Q: What is the target?

A: It is an antibiotic biosynthesis monooxygenase from Kutzneria sp. CA-103260, or possibly one domain of it. The site combines a helical stretch with neighboring strands.

Q: The target sequence is: MSNGAVIIISVTTTLADRSDRDRLAELLTASRVETLKEPGVVEYKITADFRDPRVLHSLEIYRDEAGLRAHAEAPHLRAVLAATSTMDIKMDATAWTGDTEPFDLSSFLV

The starting binder, a nanobody, is: QVQLVESGGGLVQPGRSLRLSCAASGYSGSIILMAWYRQAPGKQRELVASIYLGLTTIYADSVKGRFTISRDNGKNTVYLQMNSLKPEDTAVYYCNVNRSDYWGQGTQVTVSS

Folding the sequences together gives this model.
Amino acid sequence: MSNGAVIIISVTTTLADRSDRDRLAELLTASRVETLKEPGVVEYKITADFRDPRVLHSLEIYRDEAGLRAHAEAPHLRAVLAATSTMDIKMDATAWTGDTEPFDLSSFLV
Amino acid sequence: QVQLVESGGGLVQPGRSLRLSCAASGYSGSIILMAWYRQAPGKQRELVASIYLGLTTIYADSVKGRFTISRDNGKNTVYLQMNSLKPEDTAVYYCNVNRSDYWGQGTQVTVSS
């Protein structure tokens, strides 16, 4: 496996209502402070859905499988999982691998 | 079509152990969270344990130290090792993926002397 392959995870999370969505967003935002200190994390974005007030989107990019594993085992993630264990949450997730070097858009010719 | 198939339940005496298995198939996304729930007669279904990416586990207080959830890496199979079983663990046990609305038939666990 190439050392240049990042792991990209997209999660769409639907909560019971806006109040629960905002509470999860607060928990994830606080956890993100610690997540961004992890050397294996390239990106950790959390956004509210423009049209559905119950929905959050997350984009997570990890340098490699070791980075993902370290995040999955992190105390700050465990705290979020515990705090939300009884919430009405539906998650839809997709994962990809990709090149660690950004694609050079200027190379794209018509 | 999503299928969840639970197995491993049975009738056992208090203090004994059982190991539950669940195979998930037909789920169209990536499964990042797998869980066991249980439902006793006249009660609501409750979370027993969950496991995030096969690594991070959360347990209901009533089962901590007695039950262990695990996931087969790279497969959509989740297990629940239930030790030191008590009569109050009697229930139908269900697995779940990503907290979805999909449910299987469940597997009955009965703990009785």

How should I read the numbering and outcomes?

A: Numbering runs sequentially along each chain, not by an antibody scheme. Changes are always in the binder, and CDR1 to CDR3 are its binding loops. All structures and outcomes here are a model's predictions, not laboratory measurements.

Q: The first round changes aspartate 101 to tyrosine in CDR3, where the aspartate only grazes target Lys90. What happens?

A: It scores below the baseline, our best design so far, and is dropped. The ring rests against Lys90, and binder Tyr27 and Asn98 gain contacts with target Met91. Losing a negative charge near the lysine may outweigh these gains.

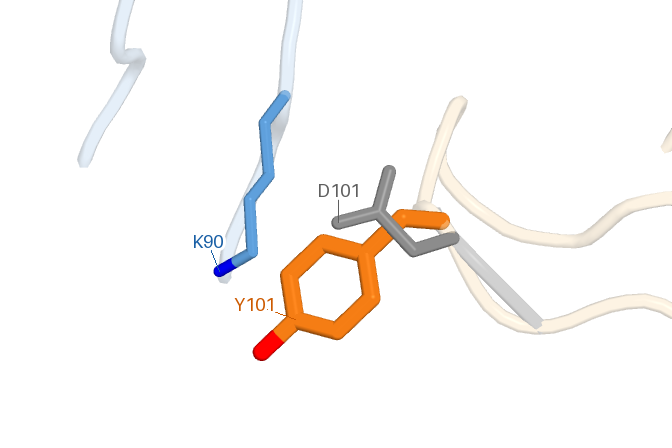
Aspartate 101 to tyrosine beside target Lys90, with the old side chain gray, the new one orange and target residues blue. Throughout, dashed lines are the polar contacts of just the one model drawn; only those that persist from model to model count as bonds in the text.

Q: And arginine 99 to leucine? This CDR3 arginine hydrogen-bonds to the backbone of target Thr84 and Met87 and lies against Ile89 and Met91.

A: That is predicted to weaken binding. Leucine keeps only the Ile89 contact, and binder Ile32 loses target Val11. A hydrocarbon side chain cannot donate hydrogen bonds, which probably explains the cost.

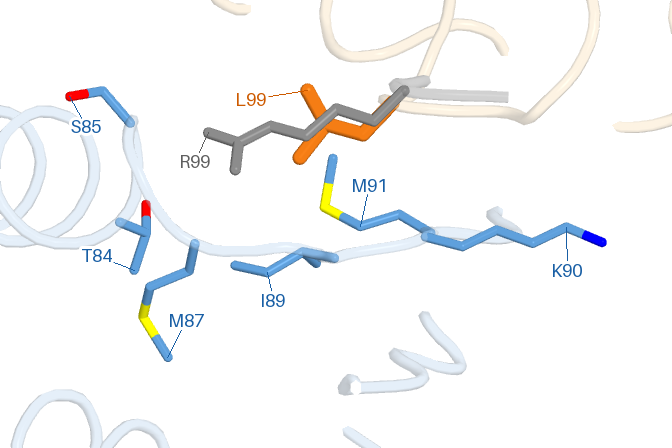
Arginine 99 to leucine, with target Thr84, Met87, Ile89 and Met91.

Q: Next come tyrosine 27 to isoleucine, glycine 29 to leucine and arginine 99 to phenylalanine. In CDR1, Tyr27 skims target Met91 and Asp92, and Gly29 skims Ala93.

A: The trio scores far below the baseline, and the model cannot place the binder reliably. Phenylalanine also lacks arginine's hydrogen-bond donors, but no single change can be blamed.

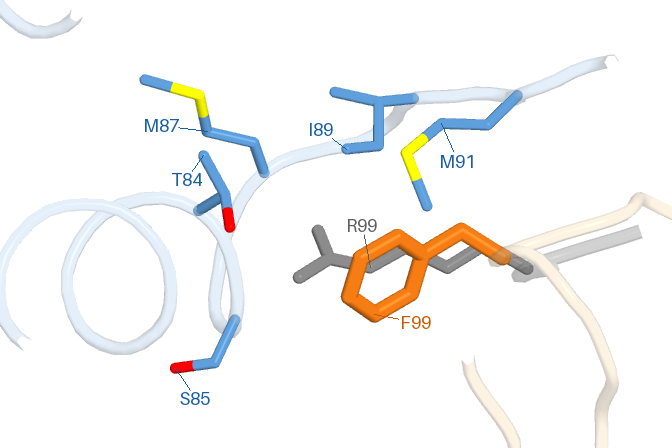
Arginine 99 to phenylalanine, with target Thr84, Met87, Ile89 and Met91.

Q: What about leucine 55 to asparagine? This CDR2 leucine sits against target Arg69, Ala72 and Glu73.

A: Affinity is expected to fall sharply, and no dependable binding arrangement emerges. Despite the charged neighbors, this spot probably needs a nonpolar side chain to cover the alanine and their carbon stems.

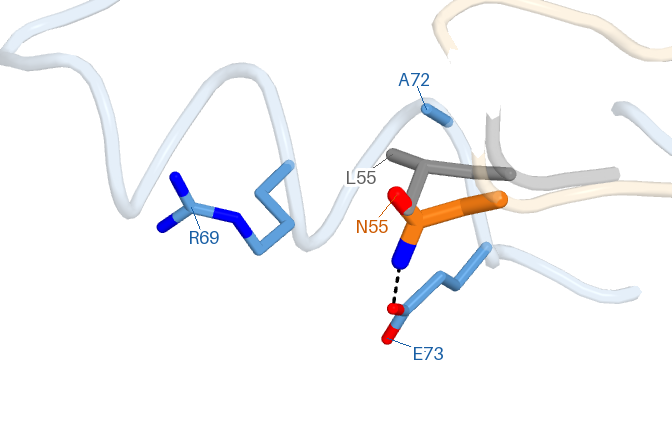
Leucine 55 to asparagine, with target Arg69, Ala72 and Glu73.

Q: Next door is threonine 56 to tyrosine. The threonine hydrogen-bonds to the backbone of target Ala72 and touches Arg78 and Leu81.

A: This is predicted to weaken binding greatly, leaving the docking uncertain. Tyrosine's hydroxyl sits at the end of a bulky ring, which probably cannot fit where threonine's short side chain does.

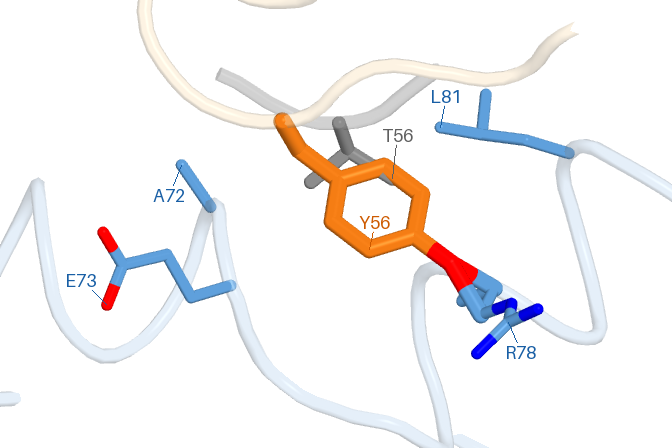
Threonine 56 to tyrosine, with target Ala72, Arg78 and Leu81.

Q: Now serine 30 to isoleucine, leucine 33 to threonine and arginine 99 to asparagine. In CDR1, Ser30 pairs backbone to backbone with target Ala93, and Leu33 touches Met91.

A: The design scores far below the baseline, with no trustworthy placement. Shorter side chains at 33 and 99 might leave Met91 uncovered, though the effects cannot be separated.

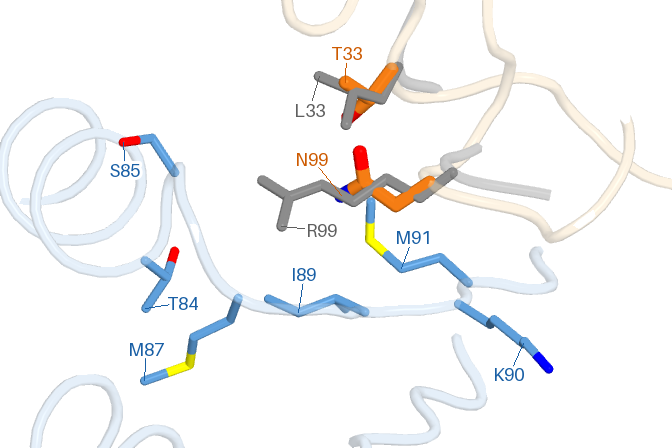
Arginine 99 to asparagine and leucine 33 to threonine, with target Thr84, Met87, Ile89 and Met91.

Q: How does arginine 99 to lysine fare, at those same backbone bonds to target Thr84 and Met87?

A: It is expected to enhance affinity and becomes the baseline. Lysine keeps those bonds and the Ile89 contact, and also bonds to the backbone of target Ser85. It leaves Met91, which binder Asn98 now rests against. Its compact charged tip may fit better among the backbone oxygens.

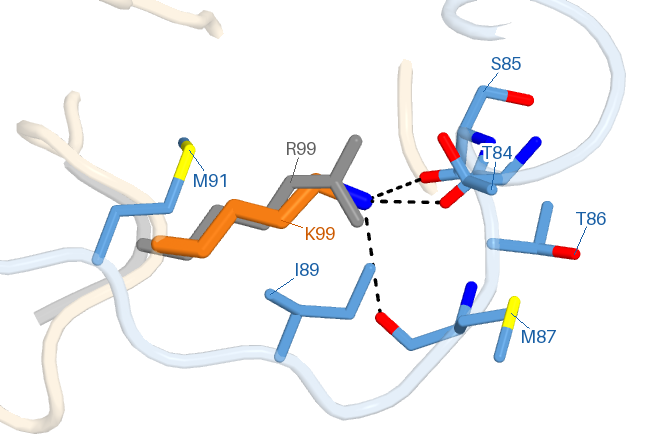
Arginine 99 to lysine, with target Thr84, Ser85, Met87 and Ile89.

Q: Then serine 30 to threonine? Besides pairing with target Ala93, the serine now touches Thr94 and bonds to the backbone of Ala95.

A: It scores about level with the baseline, so serine stays. Threonine preserves those interactions and adds contact with Ala95. The extra methyl seems tolerated, with little benefit.

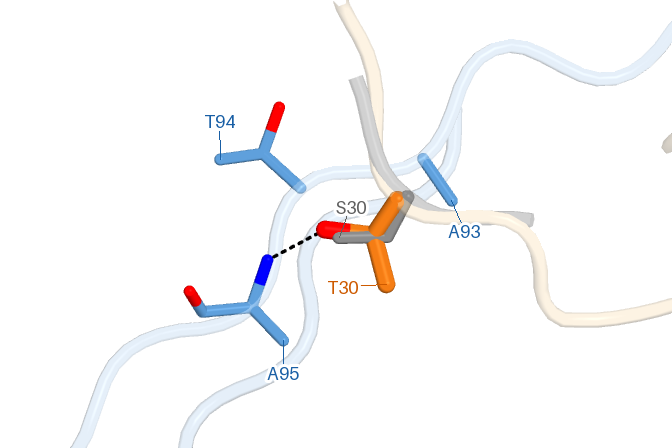
Serine 30 to threonine, with target Ala93, Thr94 and Ala95.

Q: This round combines threonine 56 to serine, threonine 57 to lysine, asparagine 98 to glycine and lysine 99 to arginine. Thr56 and Lys99 make the backbone bonds described, Thr57's backbone bonds to target Arg78, and Asn98 pairs with Met91's backbone.

A: Together they are predicted to weaken binding severely. Ser56 bonds to target Ala72 and Arg78, but Lys57 finds no lasting partner and Gly98 loses the pairing. Arg99 ends up near the similarly charged target Lys90. Since arginine bonded well here earlier, the loop has probably shifted.

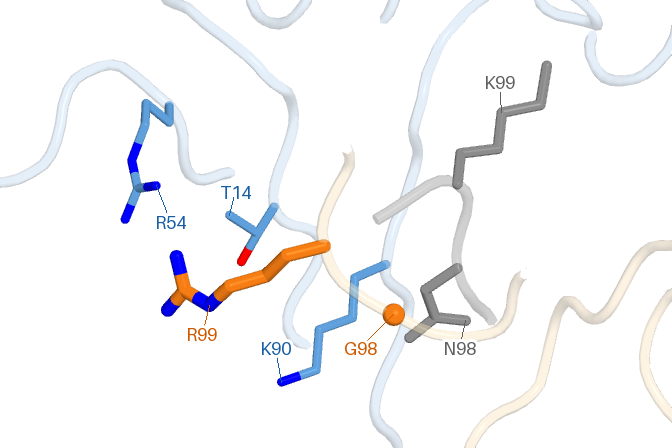
Lysine 99 to arginine and asparagine 98 to glycine, with target Thr14, Arg54 and Lys90 and the old binder laid onto the new pose.

Q: What of tyrosine 52 to threonine, leucine 53 to phenylalanine, leucine 55 to phenylalanine and threonine 56 to valine, all in CDR2? Tyr52 touches target Ala72, Leu77 and Leu81, Leu53 touches Leu68, and the others lie around Ala72.

A: A large drop in affinity is expected, and the model settles on no convincing complex. Valine removes the hydroxyl at 56 and the new rings may crowd the helices, but the cause is unresolved.

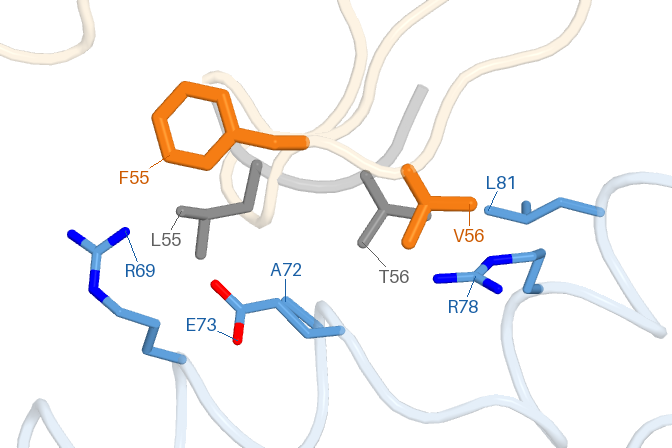
Threonine 56 to valine and leucine 55 to phenylalanine, with target Arg69, Ala72, Glu73, Arg78 and Leu81.

Q: Take serine 30 to leucine, isoleucine 32 to leucine, leucine 33 to glutamate and tyrosine 52 to tryptophan. The first three face target strand residues, Ile32 touching Val11 and Ala93, while Tyr52 faces the helices.

A: That scores far below the baseline. Leu30 reaches target Ile9 but loses the Ala95 bond, and Leu32 keeps its partners. Glu33 hardly meets Met91, Trp52 trades Ala72 and Leu77 for Met91, and Lys99 loses its bonds to Thr84 and Ser85. A charge on this greasy surface is one plausible culprit.

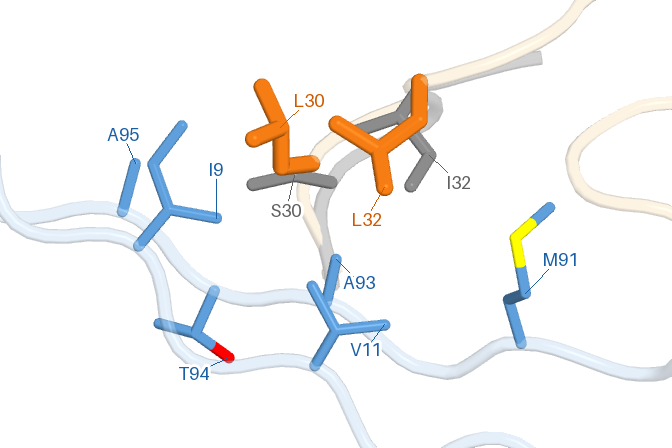
Serine 30 to leucine and isoleucine 32 to leucine, with target Ile9, Val11, Ala93 and Ala95.

Q: And leucine 33 to phenylalanine alone, against target Met91?

A: Binding is predicted to weaken greatly. The ring still touches Met91, and binder Lys99 gains Met91 but loses its Ser85 bond, while Leu53 gains Ala72. These small shifts do not explain so large a drop.

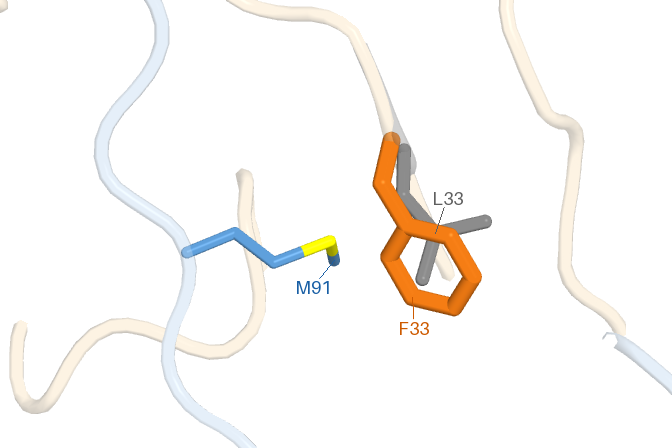
Leucine 33 to phenylalanine, with target Met91.

Q: Now serine 30 to threonine and leucine 33 to phenylalanine join leucine 55 to isoleucine and isoleucine 58 to leucine. Leu55 covers target Arg69, Ala72 and Glu73, and Ile58, also in CDR2, touches Leu81 and Ala82.

A: This set scores above the baseline and is carried forward whole. The new residues keep largely the same partners, while binder Leu53 moves from target Leu68 to Ala72. Phe33 was costly alone, so its effect apparently depends on the other changes. Subtle repacking may help, but the contacts do not show why.

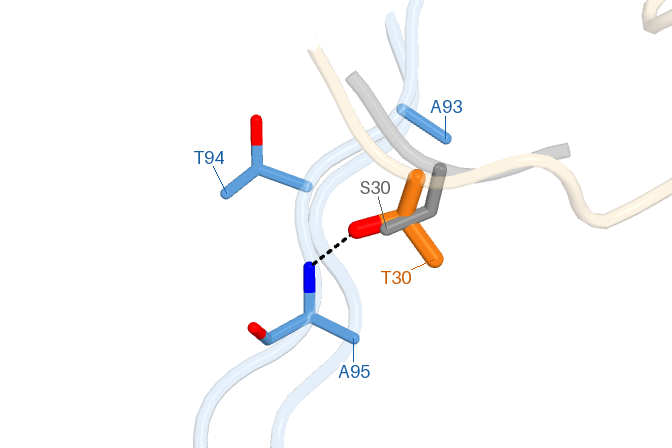
Serine 30 to threonine, with target Ala93, Thr94 and Ala95.

Q: Next are glycine 29 to asparagine, isoleucine 32 to tyrosine, phenylalanine 33 to isoleucine and leucine 53 to histidine. Gly29 brushes target Ala93, Ile32 touches Val11, Met91 and Ala93, Phe33 touches Met91, and Leu53 touches Ala72.

A: They are expected to reduce affinity greatly, and the binder's position becomes uncertain. Larger, more polar groups at 32 and 53 may suit these nonpolar patches poorly, though neither is isolated.

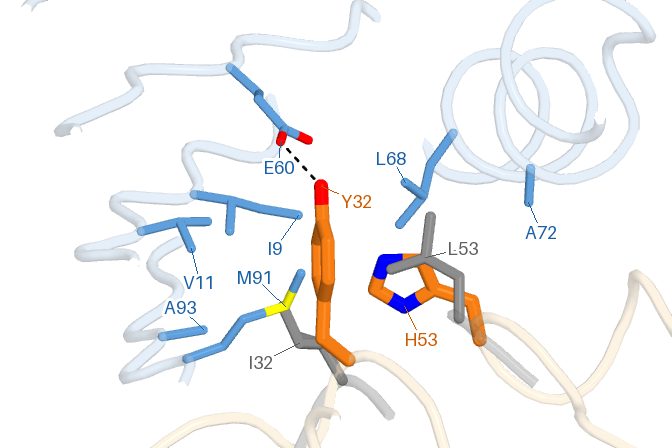
Isoleucine 32 to tyrosine and leucine 53 to histidine, with target Val11, Leu68, Ala72, Met91 and Ala93.

Q: Consider glycine 29 to serine, leucine 58 to tyrosine, lysine 99 to threonine and aspartate 101 to glutamate. Gly29 is near target Ala93, and Leu58 touches Leu81 and Ala82. In this baseline, Lys99 lies against Ile89 and Met91, and Asp101 forms a salt bridge with Lys90.

A: The result scores far below the baseline. New hydrogen bonds join Ser29 to target Asp92, Tyr58 to Ser85, and Thr99 to the backbone of Ile89 and Met91. They apparently cannot offset the losses, which include the salt bridge and position 58's contacts with Leu81 and Ala82.

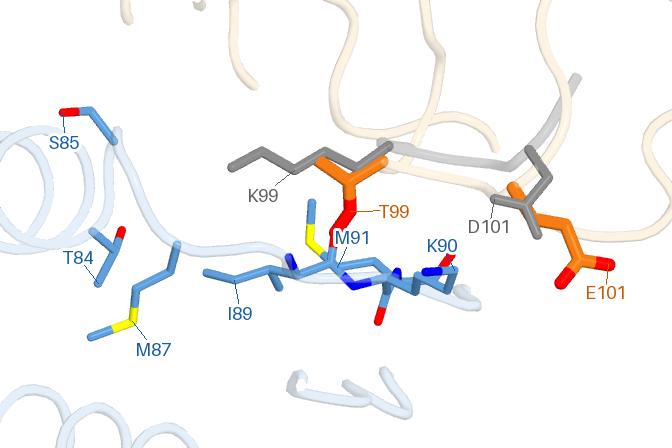
Lysine 99 to threonine and aspartate 101 to glutamate, with target Ile89, Lys90 and Met91.

Q: What about tyrosine 52 to leucine, threonine 56 to phenylalanine and lysine 99 to arginine? Tyr52 touches target Leu77 and Leu81, Thr56 bonds to Ala72, and Lys99 touches Ile89 and Met91.

A: Much weaker binding is predicted, without a credible docked structure. The ring at 56 is a likely suspect, given tyrosine's effect there alone.

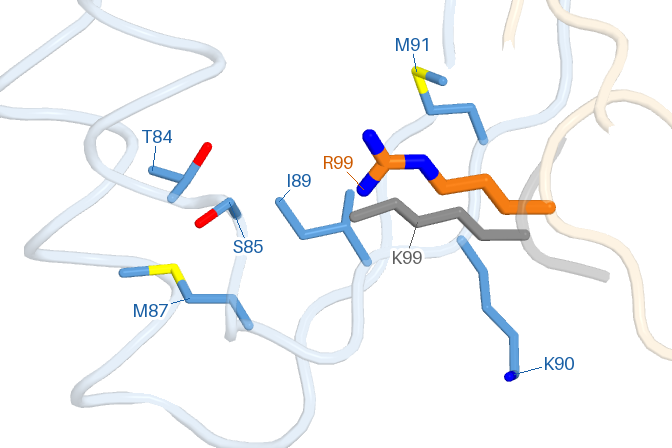
Lysine 99 to arginine, with target Thr84, Met87, Ile89 and Met91.

Q: And tyrosine 52 to leucine with leucine 58 to phenylalanine and serine 100 to asparagine? Tyr52 touches target Leu77 and Leu81, Leu58 touches Leu81 and Ala82, and Ser100 in CDR3 has no steady partner.

A: These are predicted to strengthen binding and give a new baseline. Leu52 keeps its partners, Phe58 extends to target Ser85, and Asn100 grazes Lys90. Binder Phe33 gains Leu81, Thr56 gains Leu77, and framework Leu47 regains Ser85. Closer nonpolar packing around the helix may be the reason, though no change can claim it alone.

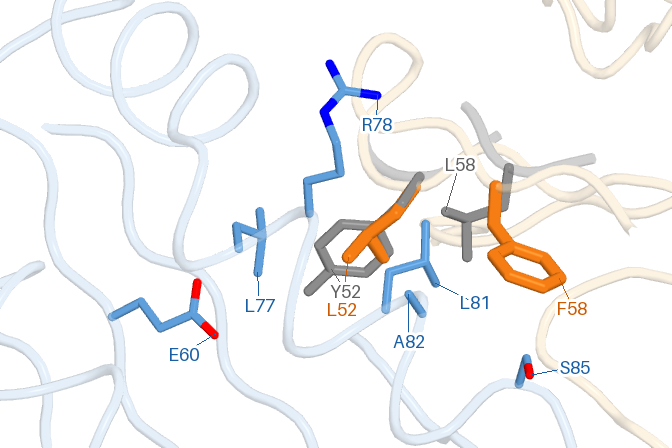
Leucine 58 to phenylalanine and tyrosine 52 to leucine, with target Leu77, Leu81, Ala82 and Ser85.

Q: Which design is best overall?

A: That last one, which scores far above the start and has a confidently predicted interface. It carries Thr30, Phe33, Leu52, Ile55, Phe58, Lys99 and Asn100.

Its sequence is: QVQLVESGGGLVQPGRSLRLSCAASGYSGTIIFMAWYRQAPGKQRELVASILLGITTFYADSVKGRFTISRDNGKNTVYLQMNSLKPEDTAVYYCNVNKNDYWGQGTQVTVSS

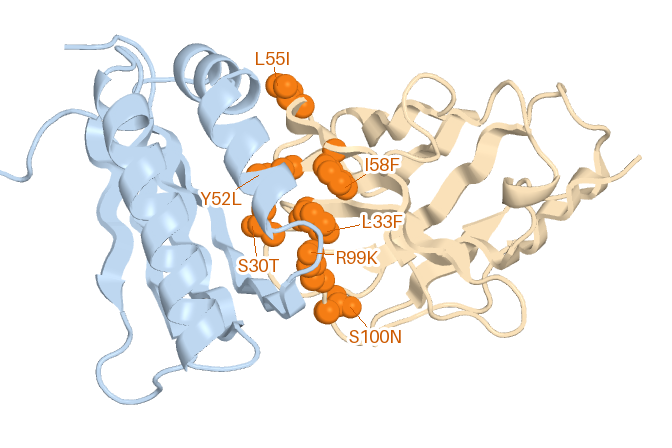
The final complex, with the target pale blue, the binder pale orange and side chains that differ from the start as orange spheres.

Q: So what does this target want from a binder?

A: The predictions favor nonpolar side chains at binder positions 52, 53, 55 and 58 over the target's helical face, especially Ala72, Leu77 and Leu81, and at 32 and 33 over Val11 and Met91. Position 56 suits a small hydroxyl-bearing residue, threonine, bonded to Ala72's backbone.

Along the target's strand, they favor backbone pairing from binder positions 30 and 98, with serine or threonine at 30. Lysine suits 99, where it can reach the backbone of target Thr84 and Met87, and aspartate suits 101, beside Lys90.

They disfavor rings at 56, a polar residue at 55, a purely nonpolar one at 99, and phenylalanine at 33 without accompanying changes.